# Nanobody substitutions against a bacterial HMA domain-containing protein

The target was a bacterial HMA domain-containing protein: MEQSKIVLLEVGGMSCGGCSANVKRILDSRPGVEYSSVDLSGGRAEVGYRPAETGPEALAAALARAGYAASVPPGGGAV

The starting nanobody, numbered sequentially along its chain: QVQLQESGGGLVQPGGSLRLSCAASGTSISNTPLGWYRQAPGKERELVASISHFDTPNYAESVEGRFTISRDNVKNTLYLQMNSLKPEDTAMYYCRDFRHNSWGQGTQVTVSS

The two are predicted to dock like this:
């Protein structure tokens, strides 16, 4: 039985469709991520994840390691 | 409380089509992240399609180009249009509401010659 949470991350460094596809690939490959949806024009990514396996800080760190600045906005990024 | 009821499954020949429905009650599905999962015998449940709070669809590689997820806010219903069905699509299909962590009971899809 899976428990999921949803976070909306602010993501910098996405200038084209190839960049947003790469961000989605990075997020989807993380342990505990069920899905992601990347909004290129808004500079955001919606991520459904299992909190027992990952969290917003780990997801932001994974993007940062790939060169995409990422943060959880104030107010928690609720969807 | 959120309730989800799937329907539209059945037996179909390879190359055929089915449309699954997931009727929601107890909440509006407007702007709700939703998904379709499937589980074949002996396998783990897998996500095949999702639709985000901003209406962006996403698909598993194995179904991309063949399946289409959509929602009807008037009928409060999520759909999965499945075209060009293959035997490997045989599974129990489940609707999921990611906001409320709710699941439907499932509808069986069987693709066999």
């Amino acid at each position: 039985m899976e428990q999921s949470k949803i976070v909306l991350l602010e993501v910098g460094g996405m200038s084209c469709g190839g960049c947003s596809a790469n961000v989605k690939r990075i997020l989807d490959s993380r342990p505990g991520v069920e899905y992601s949806s990347v909004d290129l024009s808004g500079g955001r990514a919606e991520v459904g994840y299992r909190p027992a396996e990952t969290g917003p800080e780990a997801l932001a760190a994974a993007l940062a390691r790939a060169g995409y600045a990422a943060s959880v906005p104030p107010g928690g990024g609720a969807v | 409380q959120v309730q989800l009821q799937e329907s539209g499954g059945g037996l179909v020949q390879p190359g055929g089509s089915l449309r699954l429905s997931c009727a929601a009650s107890g909440t509006s599905i407007s702007n709700t992240p939703l998904g379709w999962y499937r589980q074949a015998p002996g396998k783990e449940r897998e996500l095949v399609a999702s639709i985000s709070h901003f209406d962006t669809p996403n698909y598993a590689e194995s179904v991309e180009g063949r399946f289409t997820i959509s929602r009807d806010n008037v009928k409060n219903t999520l759909y999965l249009q499945m075209n060009s069905l293959k035997p490997e699509d045989t599974a129990m299909y489940y609707c999921r509401d990611f906001r409320h962590n709710s699941w439907g009971q499932g509808t069986q899809v069987t693709v066999s010659s």

Every structure and outcome here came from computational prediction, and nothing was measured in a lab.

## Round 1: Pro33 to Leu

We begin in the nanobody's CDR1, where Pro33 to Leu was predicted to destabilize the complex. Proline had rested against the target's Ile6, Glu46 and Val79. With leucine, no reliable binding arrangement emerged, perhaps because the longer side chain crowded that spot.

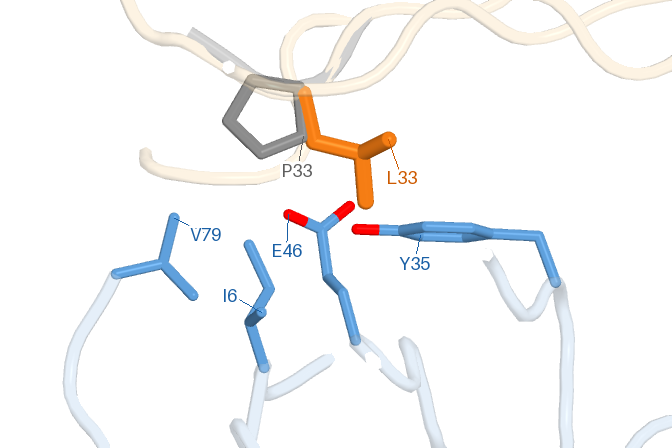
Pro33 to Leu, overlaid on the earlier pose near target Ile6, Tyr35, Glu46 and Val79, with the old side chain gray, the new one orange and target residues blue. Only one of the repeated predictions is pictured each time, with dashes for its possible hydrogen bonds; the text follows the consensus of the predictions, so the two can differ.

## Round 2: Ser50 to Asn

Ser50 to Asn, in CDR2, increased predicted affinity. Serine had only grazed the target's Tyr35, whereas asparagine settled against it, so the extra reach probably filled a gap. The binder's Tyr37 and Leu47 also met target Glu34, and its Phe54 met target Leu8. Asn50 entered the baseline, the best design so far.

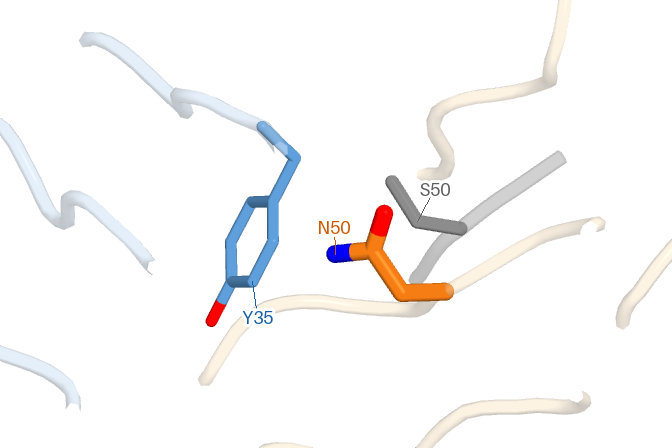
Ser50 to Asn beside target Tyr35.

## Round 3: Pro33 to Ile and Ser52 to Gly

Together, Pro33 to Ile and CDR2's Ser52 to Gly left the nanobody far less likely to bind, by the model. No dependable pose remained. The pair replaced proline's compact ring and removed serine's hydrogen bond to target Ser37, and this round could not separate those effects.

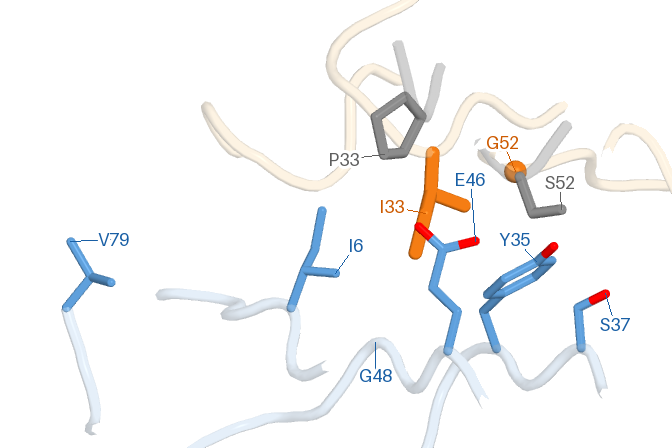
Pro33 to Ile and Ser52 to Gly near target Ile6, Ser37, Glu46 and Val79.

## Round 4: Asn58 to Glu and Asn101 to Thr

Combining Asn58 to Glu in CDR2 with Asn101 to Thr in CDR3 underperformed in silico. Glutamate turned a hydrogen bond with the target's helical Lys24 into a salt bridge and touched target Ser37. Threonine met target Gln3, where asparagine had lacked a consistent partner. But the binder's Ser52 lost its hydrogen bond to Ser37, and its Tyr37 and Leu47 left target Glu34. Neither substitution could be blamed alone.

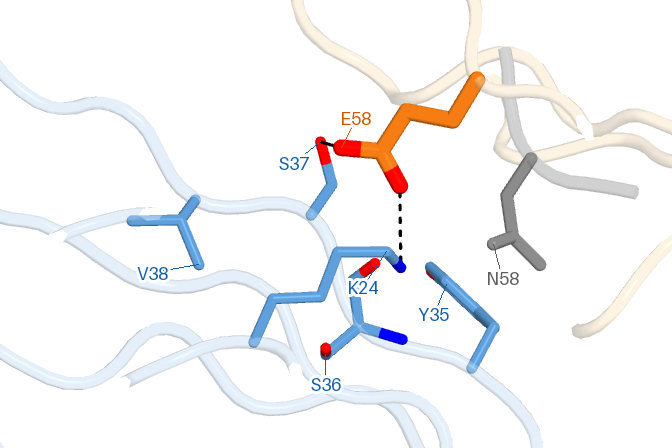
Asn58 to Glu near target Lys24, Tyr35 and Ser37.

## Round 5: Asn58 to Asp

Asn58 to Asp was predicted to stabilize the complex, and we carried it forward. Here too, a salt bridge replaced the hydrogen bond to target Lys24, and the binder's Asn101 gained a hydrogen bond to the backbone of target Ser4. The attraction apparently outweighed both the like charge of nearby target Asp28 and lost packing at target Glu34 and Val79.

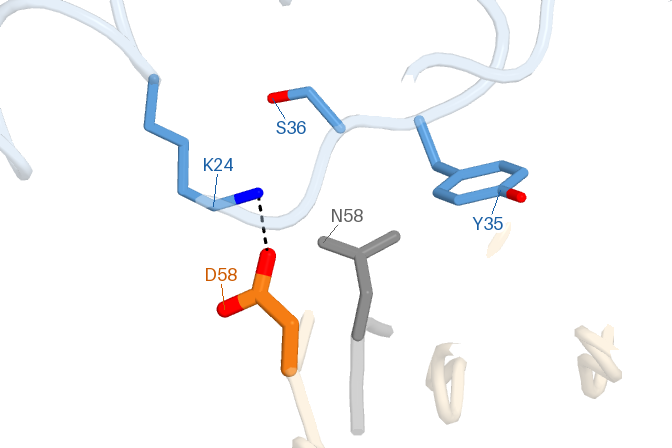
Asn58 to Asp near target Lys24, Tyr35 and Ser36.

## Round 6: Pro33 to Gly

With Pro33 to Gly, predicted affinity fell sharply. Proline had been lying against target Ile6 and Glu46, and the glycine variant had no convincing pose. Glycine removes the ring and loosens the backbone, which these surroundings apparently could not absorb.

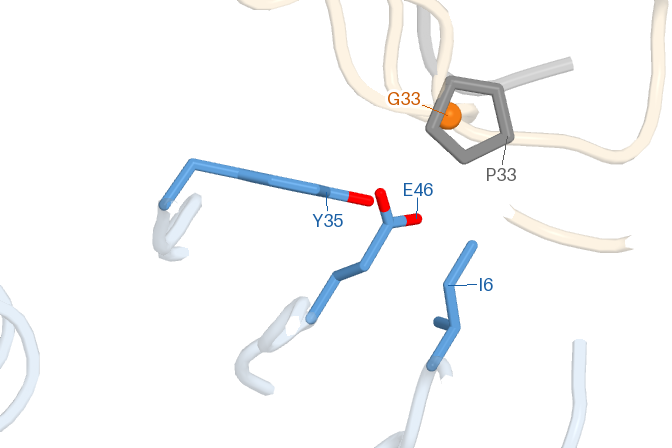
Pro33 to Gly near target Ile6, Tyr35 and Glu46.

## Round 7: Ser52 to Arg

Ser52 to Arg underperformed badly in silico. The small hydroxyl had hydrogen-bonded to Ser37 on a target strand, and with arginine the model could not place the nanobody confidently. A long, charged side chain probably could not reproduce such a close contact.

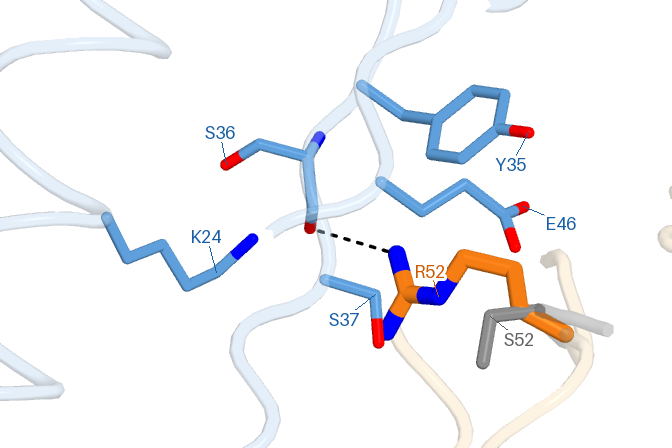
Ser52 to Arg near target Tyr35, Ser37 and Glu46.

## Round 8: Arg96 to His

Arg96 to His, in CDR3, made binding more likely, by the model, and joined the baseline. Now, arginine had formed a salt bridge with target Glu34 and a hydrogen bond with target Ser4, while histidine merely brushed Ser4. The binder's Pro33 did regain target Val79, but the contacts did not really explain the gain.

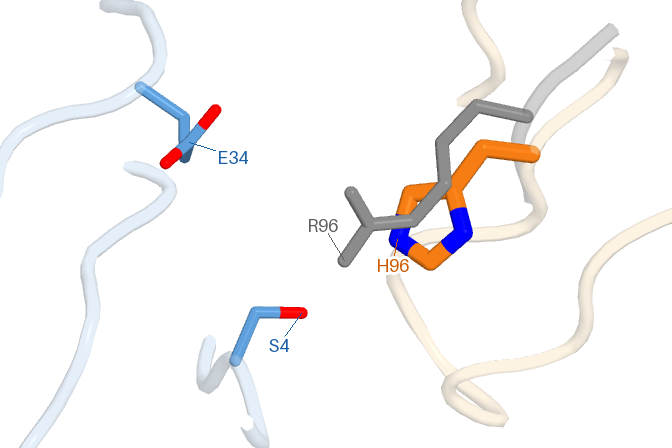
Arg96 to His near target Ser4 and Glu34.

## Round 9: Asp58 to Asn and Phe98 to Leu

Asp58 to Asn, paired with Phe98 to Leu in CDR3, was predicted to destabilize the complex severely. Leucine kept phenylalanine's partners, target Ile6 and Tyr35. Asparagine touched Tyr35 but offered target Lys24 a hydrogen bond in place of the salt bridge, and the binder's Asn101 let go of target Ser4's backbone. The lost charge was a suspect, though not yet isolated.

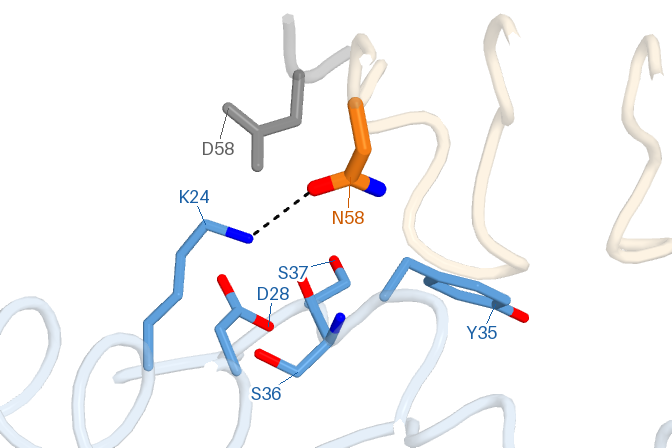
Asp58 to Asn near target Lys24, Asp28 and Tyr35.

## Round 10: Ser52 to Gly

On its own, Ser52 to Gly caused a large decrease in predicted affinity. The hydroxyl that bonded to target Ser37 was gone, and no trustworthy pose was found. Since both shrinking and enlarging this residue had cost the pose, that short hydrogen bond looked like an anchor.

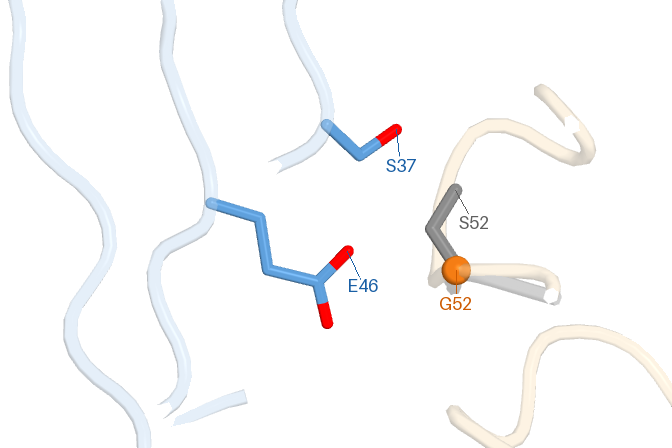
Ser52 to Gly near target Ser37 and Glu46.

## Round 11: Asp58 to Asn

Asp58 to Asn alone made the nanobody much less likely to bind, by the model. The salt bridge gave way to glancing contact with target Lys24 and Tyr35, and the binder's Arg99 lost its hydrogen bond to target Val79's backbone. The two side chains are nearly the same size, which pointed to the charge. This substitution could account for round 9, leaving Leu98's effect unknown.

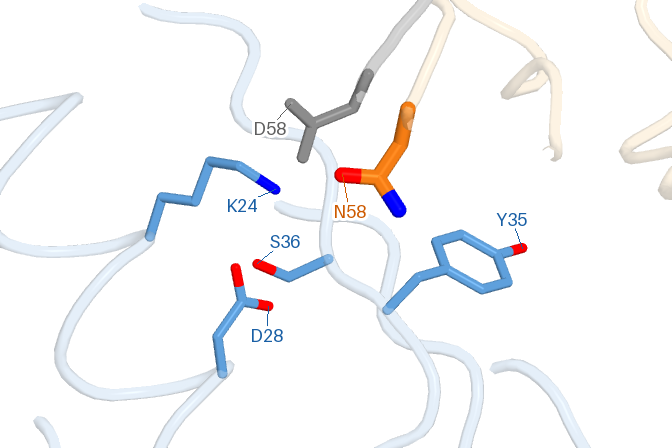
Asp58 to Asn near target Lys24, Asp28, Tyr35 and Ser36.

## Round 12: Phe98 to Tyr

Phe98 to Tyr fell far short of the baseline in silico. The ring still lay against target Ile6 and Tyr35, but the binder's Tyr37 lost a hydrogen bond to target Glu34. The added hydroxyl may have disturbed that corner, although the contacts only partly explained so large a drop.

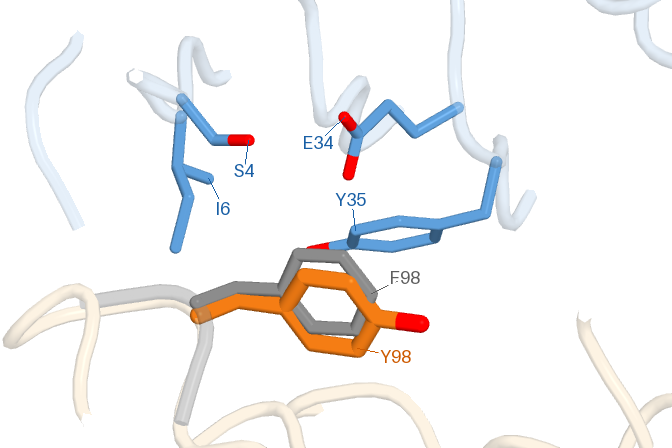
Phe98 to Tyr near target Ser4, Ile6, Glu34 and Tyr35.

## Round 13: Pro33 to Gly and His53 to Met

Pro33 to Gly with CDR2's His53 to Met outperformed the baseline in silico, and both stayed. Glycine only skimmed target Ile6, Tyr35 and Glu46. Methionine gave up histidine's side-chain hydrogen bond to Glu46 but kept the backbone one, and nestled against target Leu8, Glu46 and Val79. The binder's Phe98 also gained a backbone hydrogen bond to target Ser4.

Recall that Gly33 had fared very poorly in round 6. Flexible, nonpolar methionine may have compensated, but it was never tried alone, and the binder's His96 had also arrived since then.

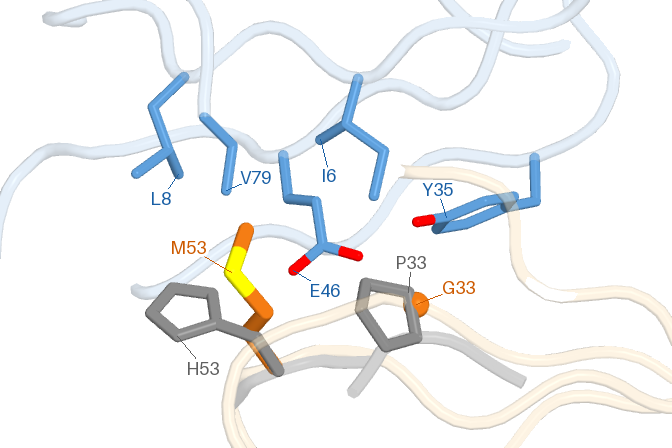
His53 to Met and Pro33 to Gly near target Ile6, Leu8, Glu46 and Val79.

## Round 14: Asn101 to Ser

Predicted affinity rose with Asn101 to Ser, giving a new baseline. Asparagine had touched target Gln3 and hydrogen-bonded to both the side chain and backbone of target Ser4. Serine kept the bond to the backbone and tucked against Ser4, so a shorter donor may have fitted this loop more snugly.

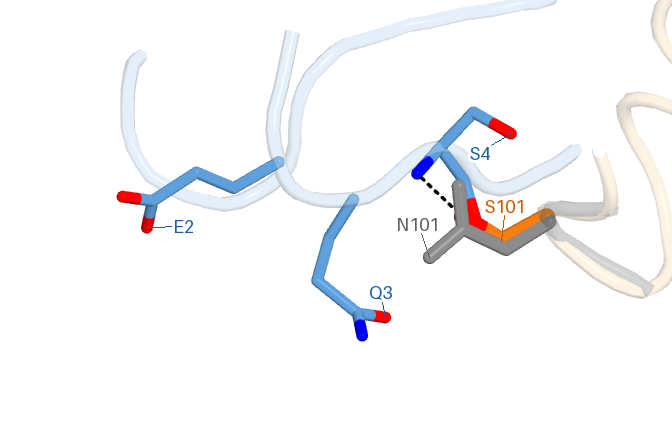
Asn101 to Ser near target Glu2, Gln3 and Ser4.

## Round 15: Phe98 to Glu

The model judged binding far less likely after Phe98 to Glu. Phenylalanine had covered target Ile6, Glu34 and Tyr35, and glutamate yielded no credible pose. It probably sacrificed nonpolar packing while putting a negative charge beside Glu34.

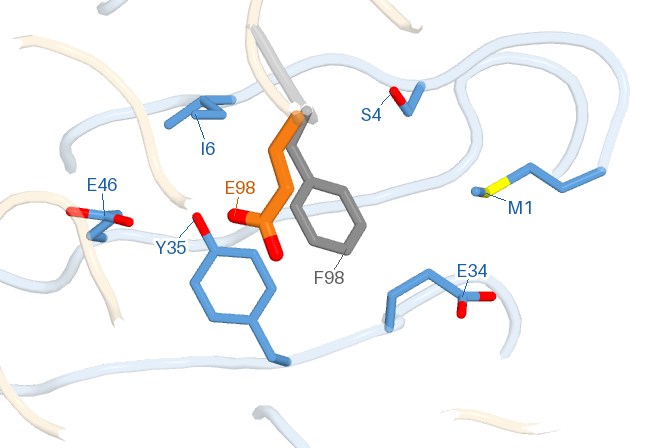
Phe98 to Glu, overlaid on the earlier pose near target Ile6, Glu34 and Tyr35.

## Round 16: Ser101 to Pro

Ser101 to Pro decreased predicted affinity. Proline cannot donate a hydrogen bond, and it traded serine's hold on target Ser4 for contact with target Gln3. The binder's Arg99 also lost its bond to target Val79's backbone. New contacts with the target's Lys5, Ile6 and Leu8 apparently did not make up the difference.

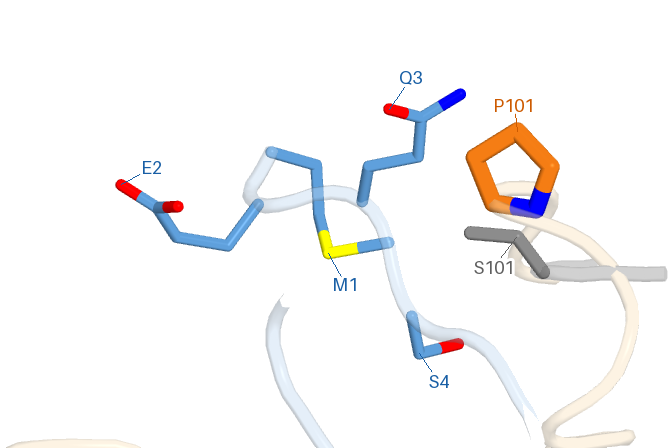
Ser101 to Pro near target Met1, Gln3 and Ser4.

## Round 17: Thr56 to Lys

Thr56 to Lys, in CDR2, left predicted affinity essentially unchanged, so the baseline kept threonine. Threonine had scarcely reached target Ser37, while lysine hydrogen-bonded to the backbone of target Val38. The cost of ordering a flexible side chain may have offset that bond.

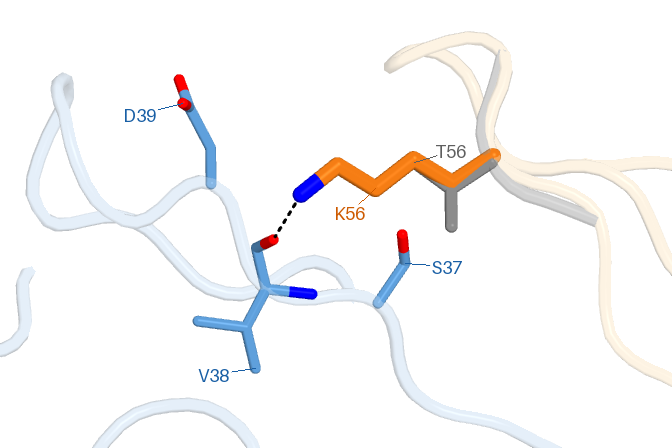
Thr56 to Lys near target Ser37, Val38 and Asp39.

## Round 18: Ser52 to Arg and Phe98 to Val

Ser52 to Arg plus Phe98 to Val was predicted to destabilize the complex greatly. The pair removed the hydroxyl facing target Ser37 and the ring covering target Ile6, Glu34 and Tyr35, and the pose became uncertain. Arginine alone had done as much in round 7, so valine's share was unclear.

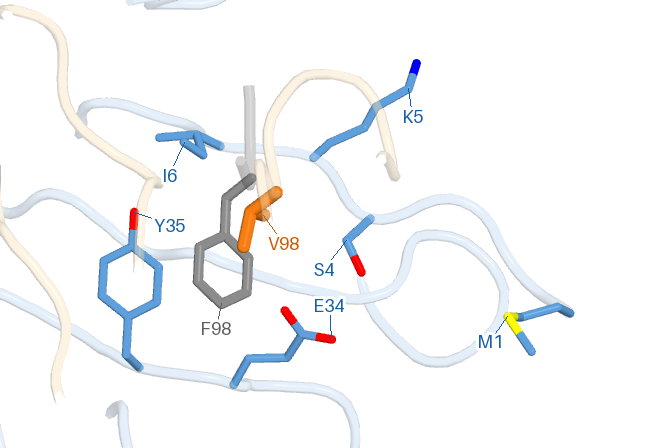
Phe98 to Val near target Ser4, Ile6, Glu34 and Tyr35.

## The resulting nanobody

The best design came from round 14 and carried Gly33, Asn50, Met53, Asp58, His96 and Ser101. It far outperformed the start in silico, with a confidently predicted interface.

Its sequence was: QVQLQESGGGLVQPGGSLRLSCAASGTSISNTGLGWYRQAPGKERELVANISMFDTPDYAESVEGRFTISRDNVKNTLYLQMNSLKPEDTAMYYCHDFRHSSWGQGTQVTVSS

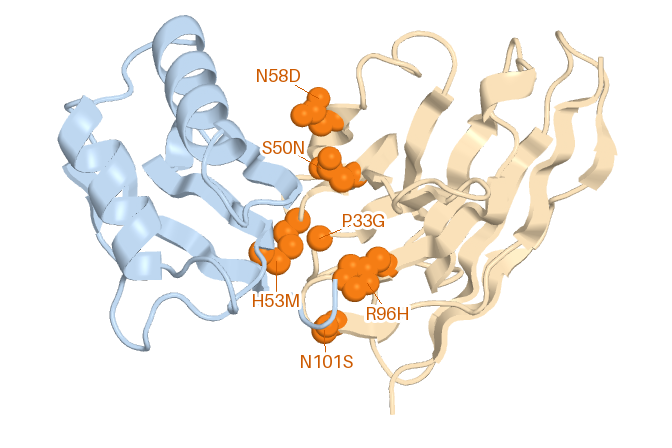
The final complex, with the target pale blue, the binder pale orange and the side chains that differ from the start as orange spheres.

## What the predictions favored

So what did this target want? Along its strands, the predictions favored the binder's Phe98 over target Ile6, Glu34 and Tyr35, and its small Ser52 hydrogen-bonded to target Ser37. The binder's Asn50 supplied reach to Tyr35, and its Met53, accepted together with Gly33, lay on target Leu8, Glu46 and Val79. Its unchanged Phe54 spanned target Ser37 to Asp39, Arg44 and Glu46, while its Tyr37 bonded to Glu34.

At the target's helix, the model preferred a short acid, the binder's Asp58, opposite Lys24. At the target's Ser4, it favored the binder's Ser101 and His96, compact polar residues that both formed hydrogen bonds there in the final design.

On the binder, the predictions argued against leucine at 33 or glycine there without the accompanying changes, glycine or arginine at 52, asparagine at 58, tyrosine or glutamate at 98, and proline at 101.